Client: An aspartate on a helix of bacterial enamine/imine deaminase sits right under this nanobody's CDR2 loop.

The target sequence is: MTIERIETSKRMSRIVKHNGTIYLCGQVCQDATKDITEQTQTMLDKVEALLLQAGSDKKHILSATIYVKDMSYFSEMNAVWDAWVIEGYAPARACVAAKMAREALLVEISVVAAEIQA

The starting nanobody is: QVQLVETGGGLVQPGGSLRLSCTASGFTLKKNYMHWVRQAPGKGLEWLSGIFPYSGFAFYADSVKGRFTISRDNAKNTLYLQMNSLQPDDTAVYFCAKSSIGLRRDDFDYWGQGTQVTVSS

How do they meet?

Consultant: Every structure and binding effect here is a computed estimate, presumably sensible but never measured. Numbering runs sequentially along each chain, without an antibody scheme. Your aspartate, Asp45, accepts a hydrogen bond from binder Ser55 and lies against binder Phe52 and Phe57. In CDR1, Tyr33 hydrogen-bonds to target Glu48 and Lys58. In CDR3, Leu103 rests on target Glu48 and Leu52, and Arg104 on target Asp57 and Ile116.

Client: In the model, does S55D tighten or loosen the complex?

Consultant: It loosens the modelled complex greatly. Binder Ser55 offers its hydroxyl to target Asp45, whereas the aspartate variant finds no reliable pose, probably because the negative charges repel. The start remains the parent sequence, meaning the best design so far, on which each round builds.

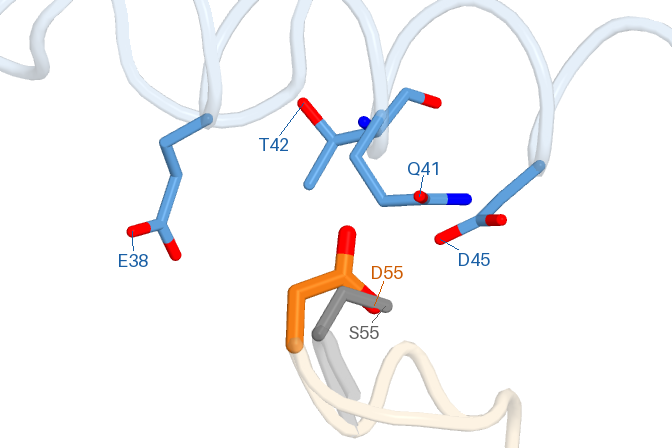
S55D is laid onto the parent's pose, with the old side chain gray, the new one orange, and target Glu38, Gln41, Thr42 and Asp45 blue. In every panel, a dashed line is a polar contact in that particular model; some don't hold up in repeat predictions, and the text doesn't count them.

Client: Does F52W improve binding, or is it a liability?

Consultant: It's predicted to be a severe liability. Binder Phe52 lies against target Asp45 and Glu48, and with tryptophan the nanobody's placement becomes uncertain. The double ring may be too bulky to sit against the helix.

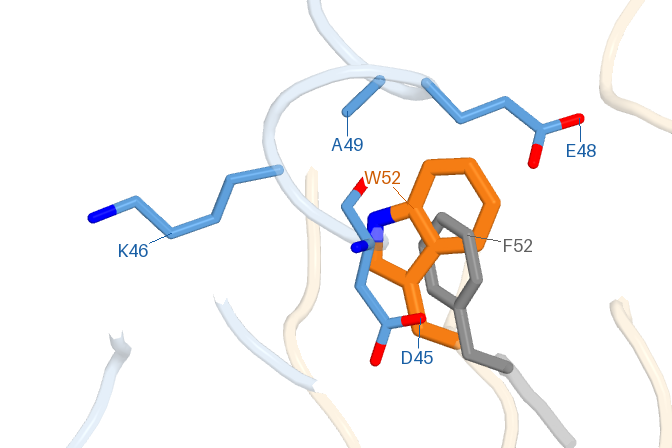
F52W is shown beside target Asp45, Lys46, Glu48 and Ala49.

Client: Does F57I make this a weaker binder?

Consultant: Stronger, in fact, by prediction. Binder Phe57 touches target Gln30, Asp45 and Lys46, while isoleucine keeps Gln30 and shifts toward Thr42. A compact aliphatic group may fit this polar patch more easily than a ring. F57I enters the parent sequence.

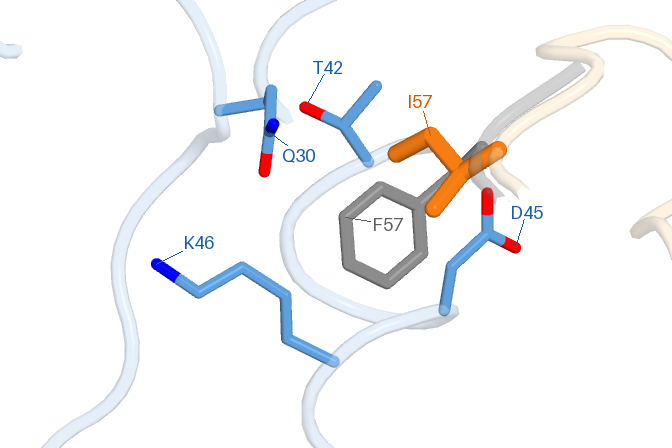
F57I is shown with target Gln30, Thr42, Asp45 and Lys46.

Client: Is the complex tighter or looser with I57H?

Consultant: Far looser, as modelled. Binder Ile57 nestles against target Gln30 and Thr42, but histidine leaves no trustworthy arrangement. Since phenylalanine does support a pose, histidine's polarity is a likelier culprit than its ring alone. Isoleucine stays.

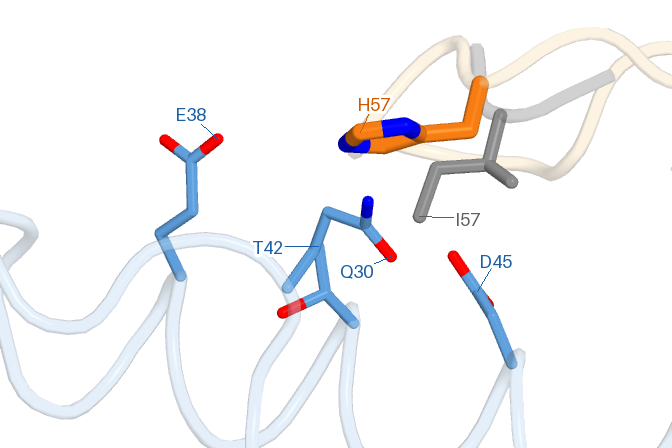
I57H appears near target Gln30, Glu38, Thr42 and Asp45.

Client: Is F52R an improvement or a liability?

Consultant: A major liability for predicted binding. The binder's ring no longer covers target Asp45 and Glu48, and no convincing pose emerges. Arginine might seem a natural partner for those acids, but this position apparently needs nonpolar contact with their side-chain carbons.

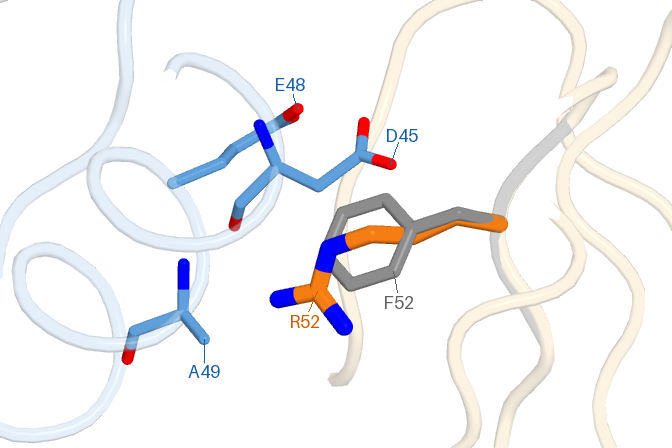
F52R is overlaid on the parent's pose beside target Asp45, Glu48 and Ala49.

Client: Would F52N weaken the binder?

Consultant: Yes, it is expected to bind far more weakly. Without the binder's phenylalanine against target Asp45 and Glu48, the nanobody cannot be placed with confidence. Asparagine is probably too small and polar to replace that surface.

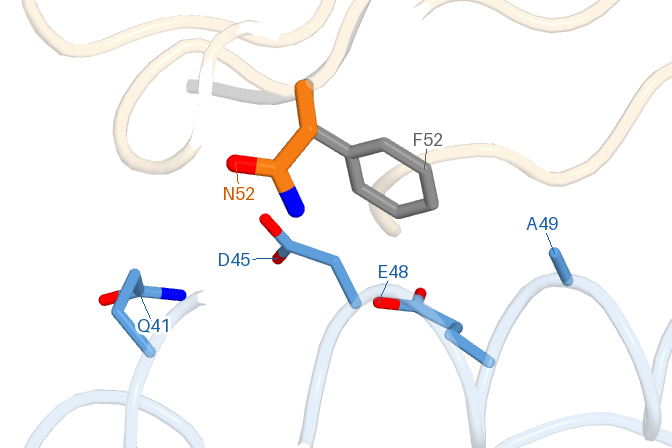
F52N is superimposed on the parent's pose near target Gln41, Asp45, Glu48 and Ala49.

Client: Does F52I tighten the complex or loosen it?

Consultant: It loosens the computed complex sharply. Binder Phe52's fit against target Asp45 and Glu48 again gives way to an uncertain pose. Being hydrophobic is evidently insufficient, and isoleucine's branch next to the backbone may give it an awkward shape here. Phenylalanine stays.

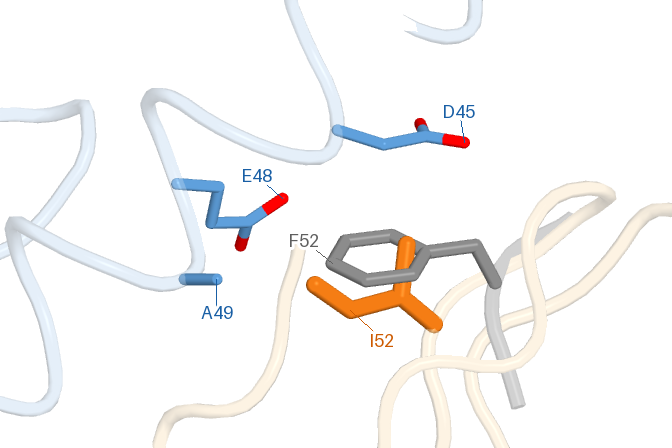
F52I is drawn with target Asp45, Glu48 and Ala49.

Client: Does L103M help binding or hurt it?

Consultant: It helps predicted binding greatly and joins the parent sequence. Binder Leu103 leans on target Glu48 and Leu52; methionine keeps the Leu52 contact and hydrogen-bonds to Glu48 through its backbone. Binder Pro53 and Tyr54 also settle against target Asp45, and binder Phe59 against target Ala49, although binder Arg104 loses a salt bridge to target Asp57. The flexible, unbranched chain may let the whole face seat better.

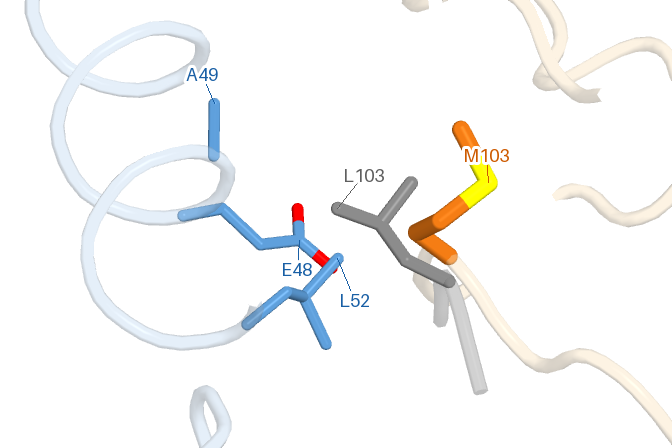
L103M is shown beside target Glu48, Ala49 and Leu52.

Client: Is the nanobody a weaker binder with S55G?

Consultant: Yes, much weaker in the prediction. Glycine retains the backbone hydrogen bonds to target Gln30 and Asp45, but loses serine's side-chain bond to Asp45 and its packing against Thr42 and Asp45. Binder Tyr54 leaves that aspartate too. The missing hydroxyl and a floppier loop could both contribute.

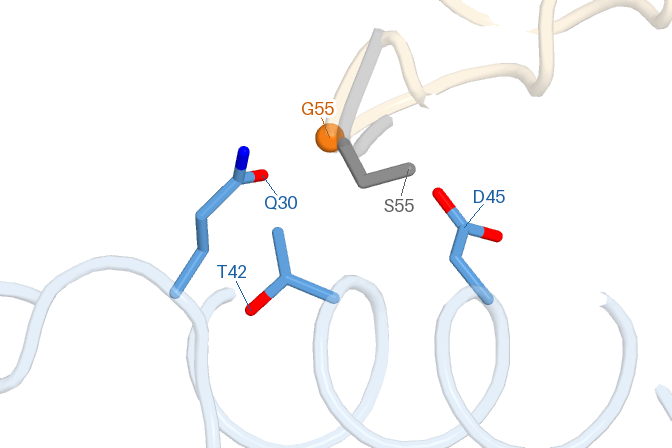
S55G appears with target Gln30, Thr42 and Asp45.

Client: In the model, does I101E tighten or loosen the complex?

Consultant: Neither; the modelled complex is about as tight as before. Binder Ile101, in CDR3, touches target Ile86 and makes a backbone hydrogen bond to target Lys58. Glutamate keeps only the bond, which suggests that the side-chain contact matters little. The parent sequence keeps isoleucine.

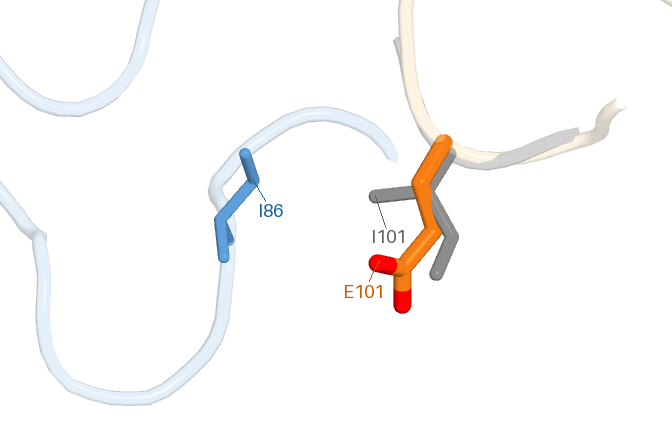
I101E is drawn next to target Ile86.

Client: Does S55N improve binding, or is it a liability?

Consultant: It's a large predicted liability. Binder Ser55 fits closely among target Gln30, Thr42 and Asp45, and asparagine yields no dependable pose. An amide can donate hydrogen bonds, but it probably needs more room and a different geometry than a hydroxyl.

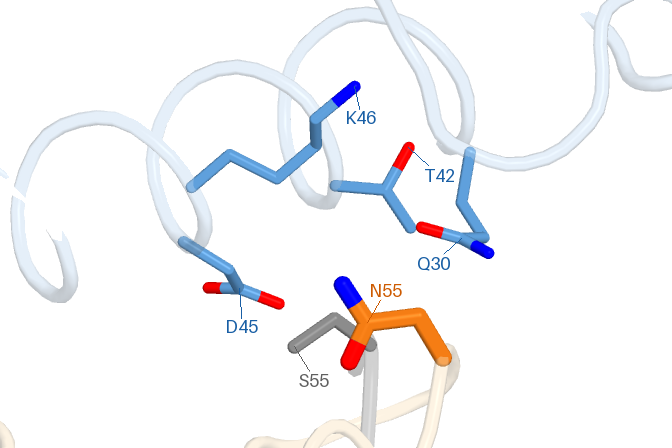
S55N is shown among target Gln30, Thr42, Asp45 and Lys46.

Client: Can you tell me whether Y33W weakens binding?

Consultant: It does, and the computed drop is large. Like binder Tyr33, tryptophan lies against target Glu48 and hydrogen-bonds to it. Elsewhere, binder Met103 gains contact with that glutamate, while binder Tyr54 parts from target Asp45. These small shifts don't explain so large a loss.

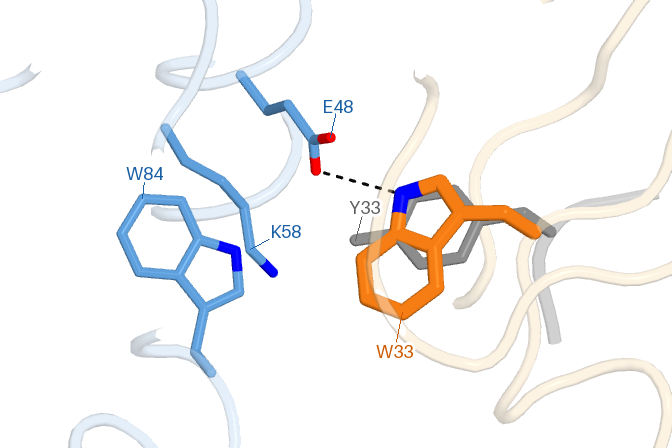
Y33W is shown with target Glu48, Lys58 and Trp84.

Client: Is the complex tighter or looser with S55T?

Consultant: Neither; the prediction is about level. Threonine keeps serine's side-chain and backbone bonds to target Asp45, and touches target Gln30 instead of bonding to it. Binder Arg104 regains its salt bridge with target Asp57. A small hydroxyl-bearing residue seems to be what this position needs. Serine stays in the parent sequence.

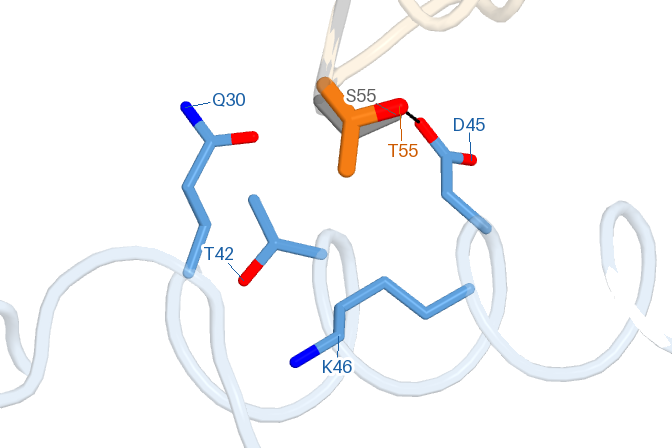
S55T appears beside target Gln30, Thr42, Asp45 and Lys46.

Client: Is P53H a benefit or a liability?

Consultant: A liability, as modelled. Binder Pro53, in CDR2, sits against target Asp45, which histidine only grazes, and neighbouring Tyr54 loses its contact there as well. Proline's rigidity may hold this turn against the helix.

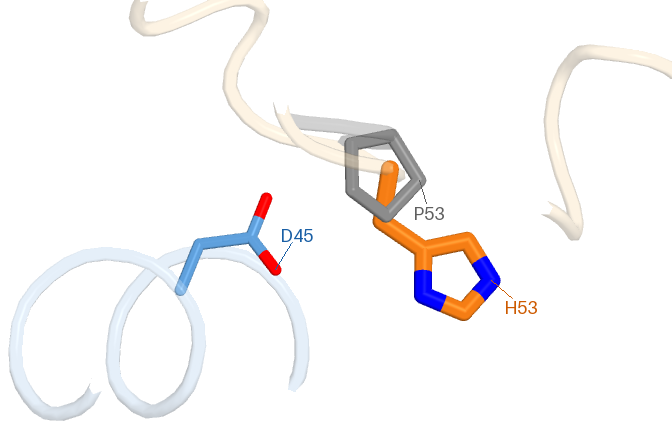
P53H is drawn beside target Asp45.

Client: Does Y33N make this a weaker binder?

Consultant: Yes, predicted binding is weaker. Binder Tyr33 both packs against and hydrogen-bonds to target Glu48, while asparagine makes no lasting contact, presumably for lack of reach. Binder Met103 also slips from target Leu52 toward Glu48. The salt bridge from binder Arg104 to target Asp57 returns but does not compensate.

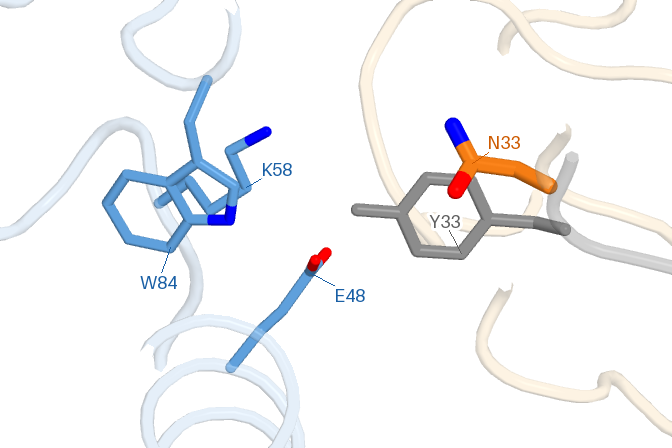
Y33N appears with target Glu48, Lys58 and Trp84.

Client: Does F52L tighten or loosen the complex?

Consultant: Neither; computed binding is about the same, so phenylalanine stays. In this parent, binder Phe52 spans target Asp45, Glu48, Ala49 and Leu52. Leucine keeps Asp45 and Ala49, though binder Pro53 and Tyr54 lose their packing on the aspartate. Branching farther from the backbone, leucine may mimic the ring better than isoleucine does, but those substitutions are made in different parents, so the comparison is imperfect.

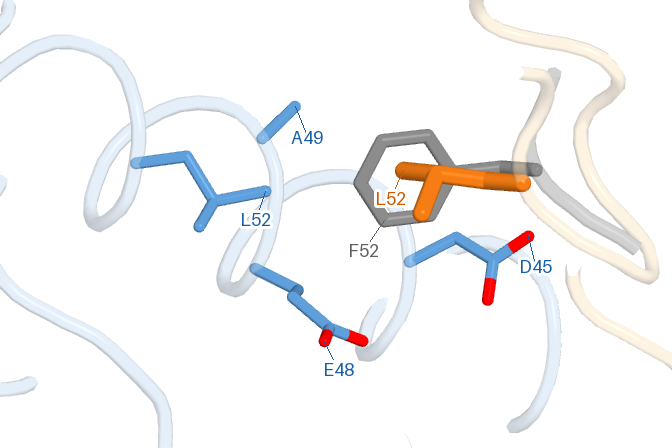
F52L is shown against target Asp45, Glu48, Ala49 and Leu52.

Client: Does M103Q improve binding or impair it?

Consultant: It is expected to impair it. Binder Met103 rests on target Leu52 and bonds through its backbone to target Glu48, whereas glutamine merely brushes target Asp57. Binder Phe59 leaves target Ala49, and binder Ile101 loses its bond to target Lys58. Glutamine is similar in length, so methionine's nonpolar character probably matters.

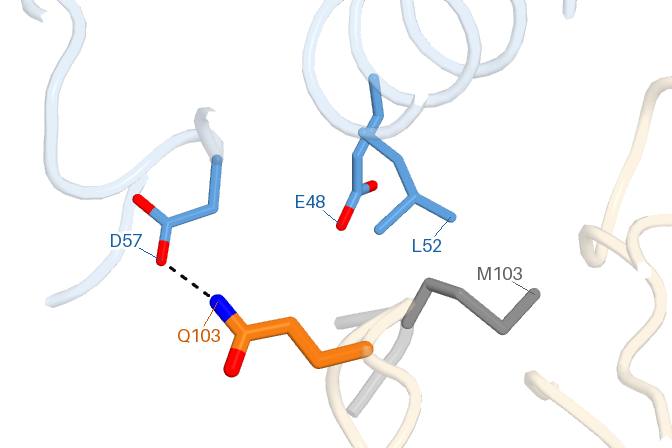
M103Q is drawn with target Glu48, Leu52 and Asp57.

Client: Would L29F weaken the binder?

Consultant: No, it is predicted to strengthen it, and it enters the parent sequence. Neither leucine nor phenylalanine at this CDR1 position touches the target consistently. Yet binder Tyr33 regains its bond to target Lys58, and binder Arg104 leaves the like charge of target Lys59 and pairs with target Asp57, while binder Ile101 releases target Ile86. The effect looks indirect, perhaps arising from how the loops are supported.

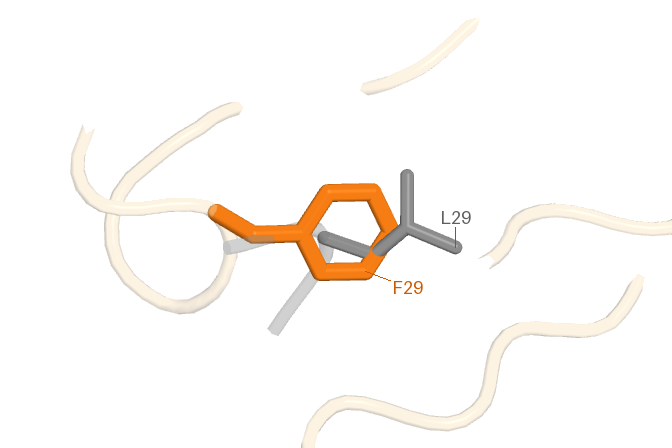
L29F is shown with no target residue close enough to draw.

Client: Which design comes out best overall?

Consultant: The one carrying L29F+F57I+L103M, which is predicted to bind far better than the start.

Its sequence is: QVQLVETGGGLVQPGGSLRLSCTASGFTFKKNYMHWVRQAPGKGLEWLSGIFPYSGIAFYADSVKGRFTISRDNAKNTLYLQMNSLQPDDTAVYFCAKSSIGMRRDDFDYWGQGTQVTVSS

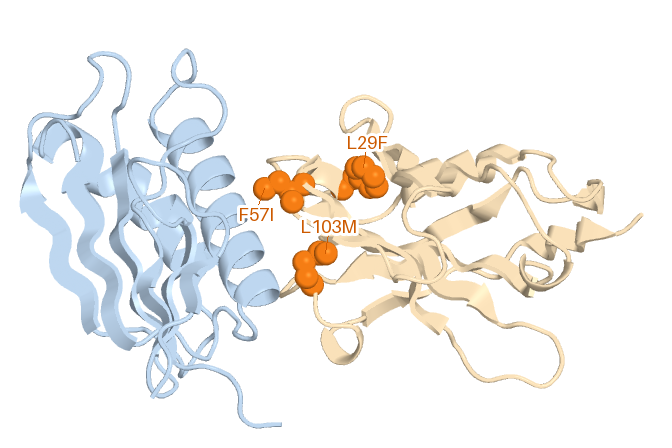
The whole final complex shows the target in pale blue and the binder in pale orange, with side chains that differ from the start as orange spheres.

Client: What does this target want from a binder?

Consultant: The predictions favor a CDR2 fitted closely around target Asp45. That means serine or threonine at binder position 55 to supply a hydroxyl, Pro53 in the turn, and Tyr54 against target Gln41 and Asp45. They favor nonpolar side chains of particular shapes alongside: phenylalanine or leucine at binder position 52, and isoleucine at 57, which in the final complex rests on target Lys46 and Ala49.

Farther along the site, they favor binder Tyr33 bridging target Glu48 and Lys58, and binder Met103 joining Phe59 on target Leu52. Binder Arg104 pairs with target Asp57, though that salt bridge alone doesn't track the outcomes. Binder position 101 bonds through its backbone and tolerates glutamate, while phenylalanine at 29 seems to help from outside the interface.

On the binder, the predictions argue against aspartate, asparagine or glycine at 55; tryptophan, isoleucine, arginine or asparagine at 52; histidine at 53 or 57; tryptophan or asparagine at 33; and glutamine at 103. Acidic as this helix is, its modelled preference is for well-shaped nonpolar packing and precisely placed hydroxyls.